Tuning a minibinder against a NUDIX hydrolase

The target was a NUDIX hydrolase from the Rhizobium/Agrobacterium group, possibly a single domain of the full protein. Its site combined strands bearing aromatic and basic side chains, several loops and a short stretch of helix. All structures and effects described here came from computation, and none from experiment.

Target sequence: MRFYQPPSAPTARKGAGCMIMARKTGRFLMCKRAVNTPYALCWASFGGKSEGSESAEQTARREAFEETGHRIDGPVEHLFHFELSTFSFDTFIATVEEEFEPRLNSESEDASWMTLEDIPENVHDGLRAILEDKITVNRLVRHVESTSGRWCDFDRIFRKA

Starting binder, 86 residues: MSIVEEVLTVLAKEGSEFLPVPGYEEFVDPEEPSDDDLAIVGDVLIYRLDNGKITISQIKDFLKENGLDLSEEEVKEVVEILKENQ

Predicted starting complex, target first:
């Protein structure tokens, strides 16, 4: 298996994040952003700006640890690369064996493990962009089914723009 | 400040639902956007316009709701300037 590698050309600014899935349940850890943050009360995955010479994967793993208190040591799969002239952002799927209790930082006020179908309407812009992209949702569904064995209802997950 | 900067500032501060792309929120500070942040806002605006996610009329209406009453021709001129600076 070959992971998709994002283009190595430098961009003005780089960020990365991940959606965290538990293999045993096929559910994803979502966080609800805290009051008085940008996108307050929207549900989101994890991510942030790259630091130093980090690769996108290193950024995604570090941000997940900082935001959940849980170190992602297992496999990650590249899901989506978004790039404009001024910035780029890479999203991965990180897989852990079992659901864990996150230790949230001040940017989040709640967390819940959810199926893709149960993600609420009020989602962070980055997650919305993923859910509105048919190719990306198809990749996400295939990953869940192949890794966890849980069947996904594509039509309930994909959001028409 | 120029009309282009005024438009980008309004979009940076109020337009998060208008400009959803992956990672945007990690770079654009809606409370005190920098000049680099405004460049990102402009890039995202053009991207969403070119991909048919928003229209000139929608941009115009949003700006009016936020205190910038521009004609469609004026919005088109702002868009043209932003495209020239990419």
């Amino acid at each position: 298996m070959r992971f998709y590698q994002p283009p190595s050309a430098p961009t003005a600014r780089k960020g990365a994040g991940c959606m965290i899935m538990a293999r045993k349940t096929g559910r994803f850890l979502m966080c609800k952003r805290a009051v008085n943050t940008p996108y307050a009360l929207c549900w989101a995955s994890f991510g942030g700006k790259s630091e130093g010479s980090e690769s996108a994967e290193q950024t995604a793993r570090r941000e997940a640890f900082e935001e959940t208190g849980h170190r992602i040591d297992g496999p990650v799969e590249h899901l989506f690369h978004f790039e404009l002239s001024t910035f780029s952002f890479d999203t991965f799927i990180a897989t852990v064996e079992e659901e864990f209790e996150p230790r949230l930082n001040s940017e989040s006020e709640d967390a819940s493990w959810m199926t893709l179908e149960d993600i609420p309407e009020n989602v962070h812009d980055g997650l919305r962009a993923i859910l509105e992209d048919k190719i990306t949702v198809n990749r996400l569904v295939r990953h869940v089914e192949s890794t966890s064995g849980r069947w996904c209802d594509f039509d309930r997950i994909f959001r028409k723009a | 400040m120029s009309i282009v900067e005024e438009v980008l500032t309004v979009l940076a501060k109020e337009g998060s639902e208008f400009l959803p792309v992956p990672g945007y929120e990690e770079f654009v500070d809606p409370e005190e956007p920098s000049d680099d942040d405004l460049a990102i806002v402009g890039d995202v605006l053009i991207y969403r316009l070119d991909n048919g996610k928003i229209t000139i009329s929608q941009i115009k209406d949003f700006l009016k709701e936020n205190g910038l009453d521009l004609s469609e021709e004026e919005v088109k001129e702002v868009v043209e300037i932003l495209k020239e600076n990419q």

The binder met the site mainly through a long loop and its second helix. Each mutant carried swaps in the binder and was compared with the template, the best design up to that point.

With tyrosine 47 changed to phenylalanine, the binder was predicted to be about equivalent. Either ring, projecting from the second helix, lay against the target's Phe82 and Leu84, so the hydroxyl seemed to add little on this nonpolar patch. Tyrosine stayed.

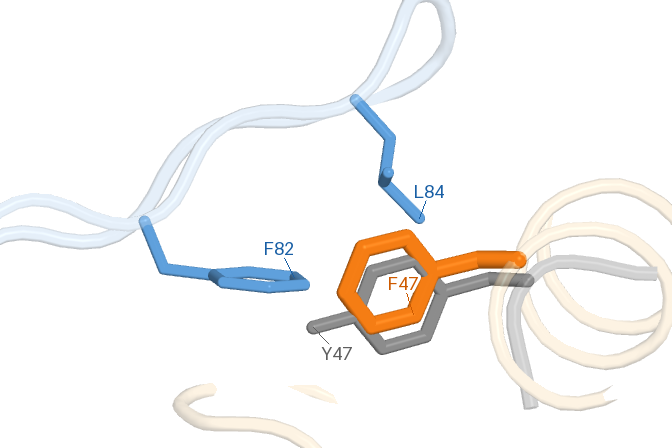
Tyrosine 47 to phenylalanine beside the target's Phe82 and Leu84, with the old side chain gray, the new one orange and target residues blue. The close-ups each come from a single predicted structure, whose polar contacts are dashed; the text counts only contacts that most of the models share.

When valine 21 to phenylalanine and arginine 48 to lysine were modeled together, the complex was destabilized. In the loop, valine had touched the target's Phe82, and the larger ring reached Phe87 as well. Helical position 48 had no lasting contact in either form. The contacts did not explain the decline, and the pair was dropped.

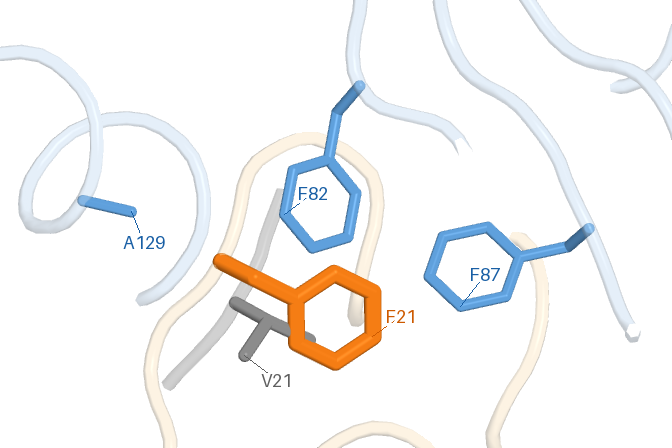
Valine 21 to phenylalanine near the target's Phe82, Phe87 and Ala129.

Predicted affinity for aspartate 37 to serine with alanine 39 to glycine, both in the second helix, fell below the template's. Serine gave up the salt bridge to the target's Arg13, while glycine only grazed Pro7 and Thr86. The binder's Asp43 also lost its contact with the target's Leu84 and its hydrogen bond to the Ser85 backbone. The missing charge or a more flexible helix could have been responsible, and neither swap was kept.

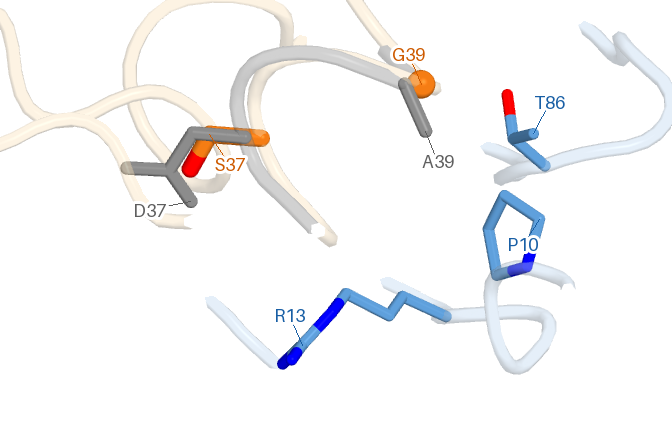
Aspartate 37 to serine and alanine 39 to glycine, with the target's Pro10, Arg13 and Thr86.

A mutant combining glycine 23 to methionine with alanine 39 to glutamine was expected to be an inferior binder. Where the loop glycine had hardly reached the target, methionine lay against Gly48, Lys49 and Phe89, and glutamine met the target's Pro10. However, the binder's Asp43 again lost its hold on the target's Leu84 and Ser85 backbone. The new contacts may not have repaid that loss, and the template stood.

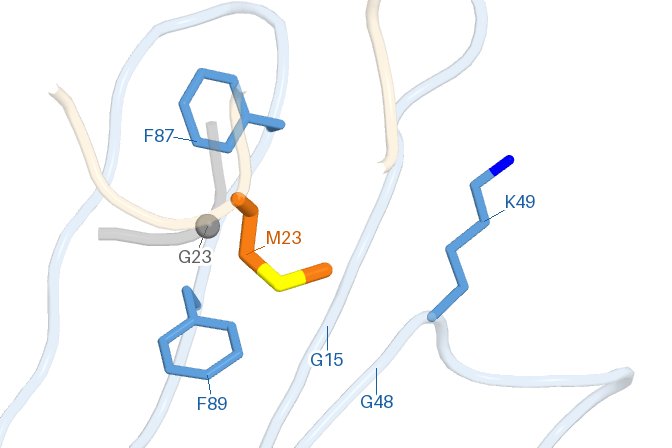
Glycine 23 to methionine among the target's Gly15, Gly48, Lys49, Phe87 and Phe89.

Modeling phenylalanine 27 to aspartate destabilized the complex, and no reliable binding arrangement emerged. This loop ring had rested against the target's Arg13, Lys14, Lys49 and Phe87. Those basic neighbors might seem to invite an acid, but arginine and lysine also have long hydrocarbon stems, which a ring probably covered better than a short carboxylate could. Phenylalanine was retained.

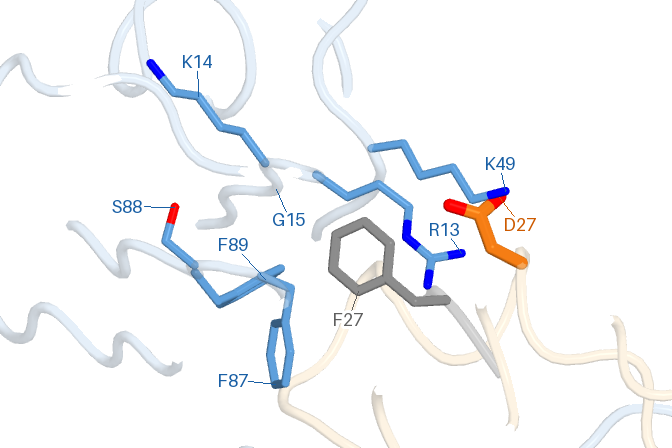
Phenylalanine 27 to aspartate, overlaid on the template's pose, near target residues including Arg13, Lys14, Lys49 and Phe87.

For valine 21 to isoleucine with aspartate 43 to asparagine, computed affinity declined sharply. The mutant could not be placed on the target with confidence. In the template, valine touched the target's Phe82, and the helical aspartate hydrogen bonded to the side chains and backbones of Ser85 and Thr86. A neutral amide accepts such bonds less well than a carboxylate, although extra bulk at position 21 may also have mattered. Both swaps were discarded.

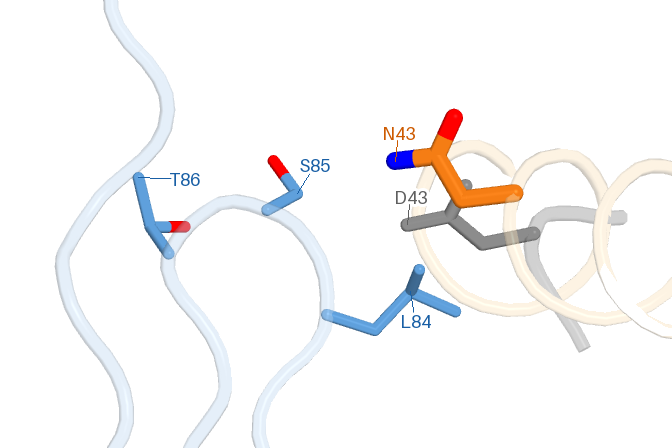
Aspartate 43 to asparagine beside the target's Leu84, Ser85 and Thr86.

With glycine 23 changed to tyrosine, the binder was predicted to be superior. The ring settled against the target's Phe89, His124 and Gly126, apparently filling space that glycine had left empty. The loop's contacts shifted too, as the binder's Val21 left the target's Phe82 and made a backbone hydrogen bond to Tyr39. This mutant became the template.

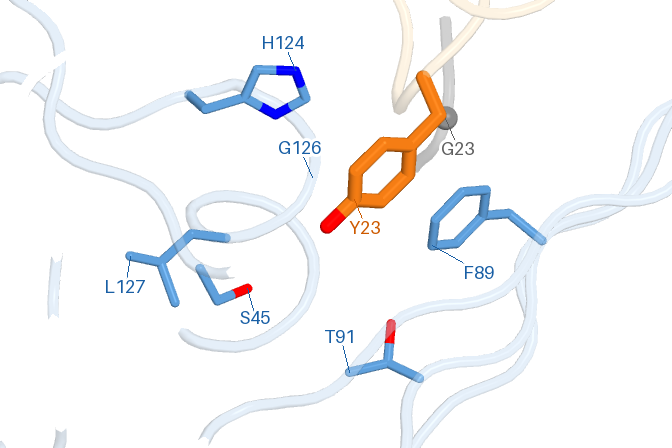
Glycine 23 to tyrosine amid target residues including Phe89, His124 and Gly126.

When methionine 1 to isoleucine was modeled, the complex was less stable. The binder's first residue had only brushed the target's Arg2, and isoleucine made no persistent contact. So small a difference hardly accounted for the result. Methionine stayed.

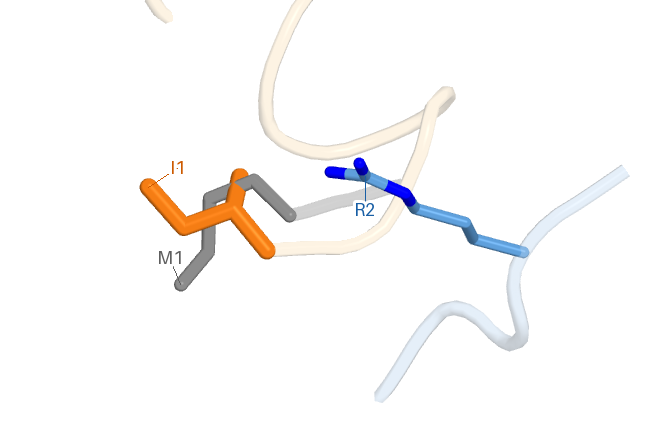
Methionine 1 to isoleucine near the target's Arg2.

Expected affinity for glutamate 5 to tyrosine with threonine 9 to arginine, both in the first helix, was below the template's. Tyrosine kept glutamate's contact with the target's Tyr4 and added a hydrogen bond to the Gln5 backbone, while position 9 remained unengaged. Meanwhile the bond from the binder's Val21 to the target's Tyr39 disappeared. A peripheral gain may have come at the main site's expense, and the pair was set aside.

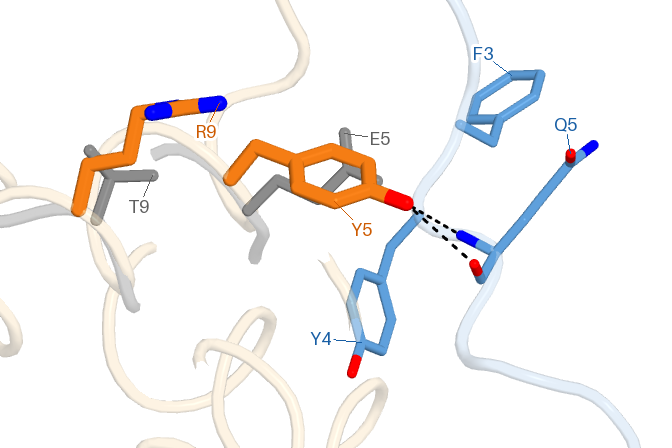
Glutamate 5 to tyrosine and threonine 9 to arginine, with the target's Phe3, Tyr4 and Gln5.

Carrying methionine 1 to arginine and aspartate 37 to serine, the binder was predicted to be far inferior. Neither new residue held a contact. The salt bridge to the target's Arg13 vanished, as did a backbone hydrogen bond from the binder's Phe27 to that arginine. This repeated failure with serine suggested that the acid mattered, though it was never swapped alone. The template was unchanged.

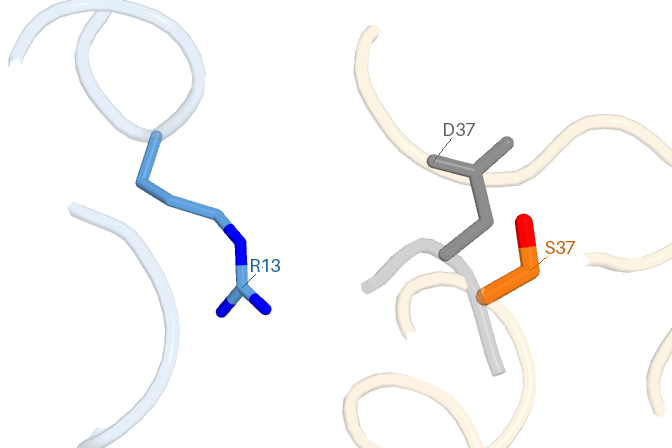
Aspartate 37 to serine opposite the target's Arg13.

Modeling proline 20 to aspartate with alanine 39 to isoleucine greatly destabilized the complex. The loop proline had rested on the target's Tyr39. Aspartate formed a salt bridge with the target's Arg128 but also sat near the like charge of Asp125. Isoleucine extended alanine's contact with the target's Pro7 to Pro10. Repulsion, a looser loop or added bulk on the helix could each have contributed, and neither swap went forward.

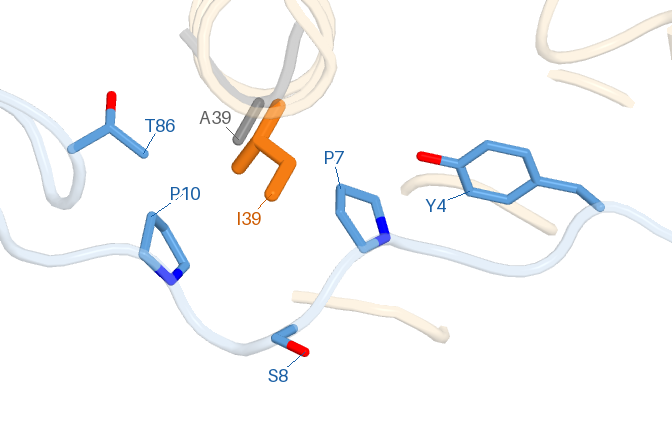
Alanine 39 to isoleucine near target residues including Pro7, Pro10 and Thr86.

Predicted affinity for serine 16 to isoleucine with valine 21 to alanine improved on the template's. Isoleucine lightly touched the target's Pro38 and Tyr39, where serine had by then lost contact. Alanine met the target's Phe82, and its backbone bonded to Asp125 instead of Tyr39, which the binder's Glu17 now engaged. A smaller residue at position 21 may have let the loop sit better, consistent with the bulkier mutants there, but neither swap was tested separately. Both entered the template.

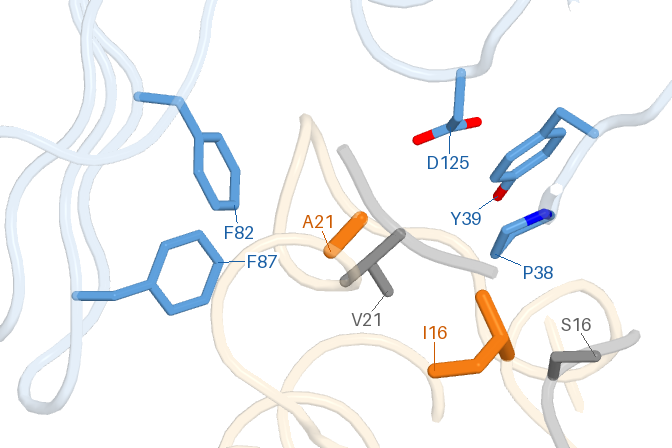
Serine 16 to isoleucine and valine 21 to alanine, with the target's Pro38, Tyr39, Phe82, Phe87 and Asp125.

With isoleucine 40 to tyrosine and glutamate 74 to aspartate installed, the binder was expected to be much weaker. On the second helix, isoleucine had fitted among the target's Arg13, Thr86 and Phe87, whereas tyrosine kept only Phe87. Position 74, in the fourth helix, lost a faint touch on the target's Met1, and the binder's Glu17 and Ala21 lost contacts too. The large ring probably fitted poorly, though its effect was not isolated. The pair was rejected.

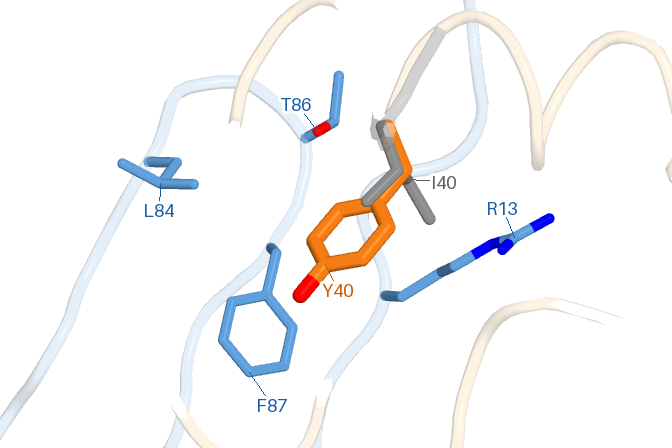
Isoleucine 40 to tyrosine among the target's Arg13, Leu84, Thr86 and Phe87.

When aspartate 43 to glutamate was modeled, the complex was essentially unaffected. The longer acid preserved the hydrogen bonds to the target's Ser85 and Thr86 and the contact with Leu84, suggesting that this loop accommodated a carboxylate at either length. Aspartate remained.

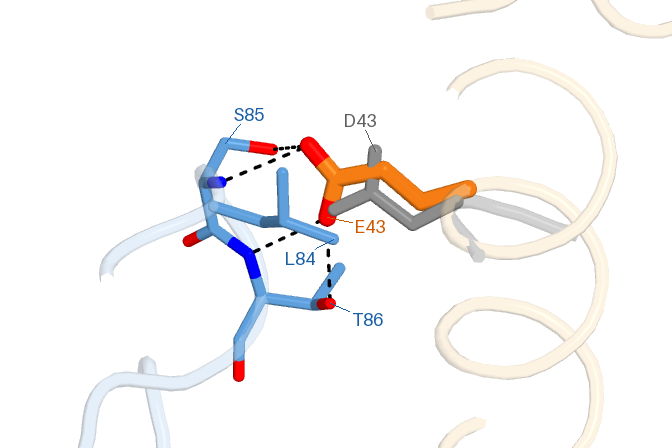
Aspartate 43 to glutamate beside the target's Leu84, Ser85 and Thr86.

Computed affinity for isoleucine 3 to leucine with glutamate 25 to aspartate rose above the template's. Leucine gave up a contact with the target's Met1. In the loop, aspartate kept glutamate's contacts with the target's Pro38 and Tyr39 and its hydrogen bond to His124, and added a salt bridge to Arg33. The binder's Phe27 also gained the target's Gly15 and Phe89, although Asp36 lost a salt bridge to the target's Arg13. Better placement of the shorter acid was a plausible cause, but the swaps came together, and both were kept.

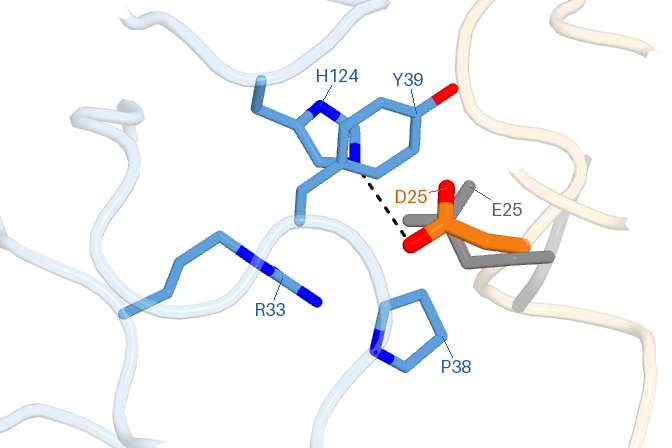
Glutamate 25 to aspartate with the target's Arg33, Pro38, Tyr39 and His124.

That mutant was the best overall, with a confidently modeled interface, and was predicted to bind far better than the starting design. It carried the new residues Leu3, Ile16, Ala21, Tyr23 and Asp25.

Final binder: MSLVEEVLTVLAKEGIEFLPAPYYDEFVDPEEPSDDDLAIVGDVLIYRLDNGKITISQIKDFLKENGLDLSEEEVKEVVEILKENQ

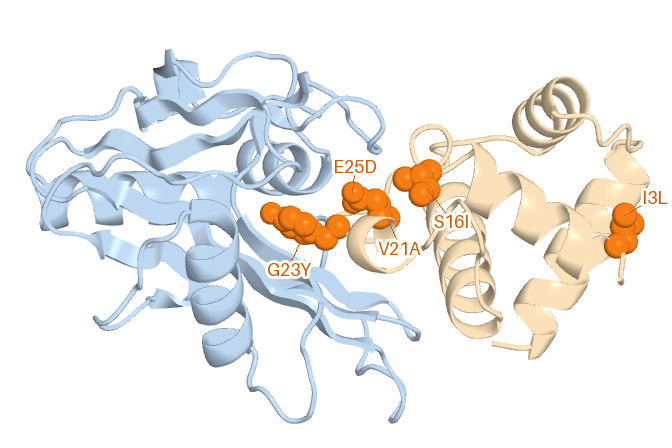
The final complex, with the target pale blue, the binder pale orange and side chains that differ from the start as orange spheres.

The predictions favored a binder loop with aromatic rings at position 23, against the target's Phe89 and His124, and at position 27, against Arg13, Lys49 and Phe87. These were the best supported choices, since each was tested by a single swap. Paired swaps also pointed to a small residue at binder position 21 and a short acid at 25, facing the target's Arg33 and His124. On the second helix, the models favored an acid at 37 for the target's Arg13, isoleucine at 40, either acid at 43 for Ser85 and Thr86, and either tyrosine or phenylalanine at 47 for Phe82 and Leu84.

The clearest thing to avoid was an acid in place of the binder's Phe27. More tentatively, the predictions disfavored neutralizing position 37 or 43, adding bulk at 21 or 40, replacing Ala39 or Met1, and placing negative charge at 20 beside the target's Asp125.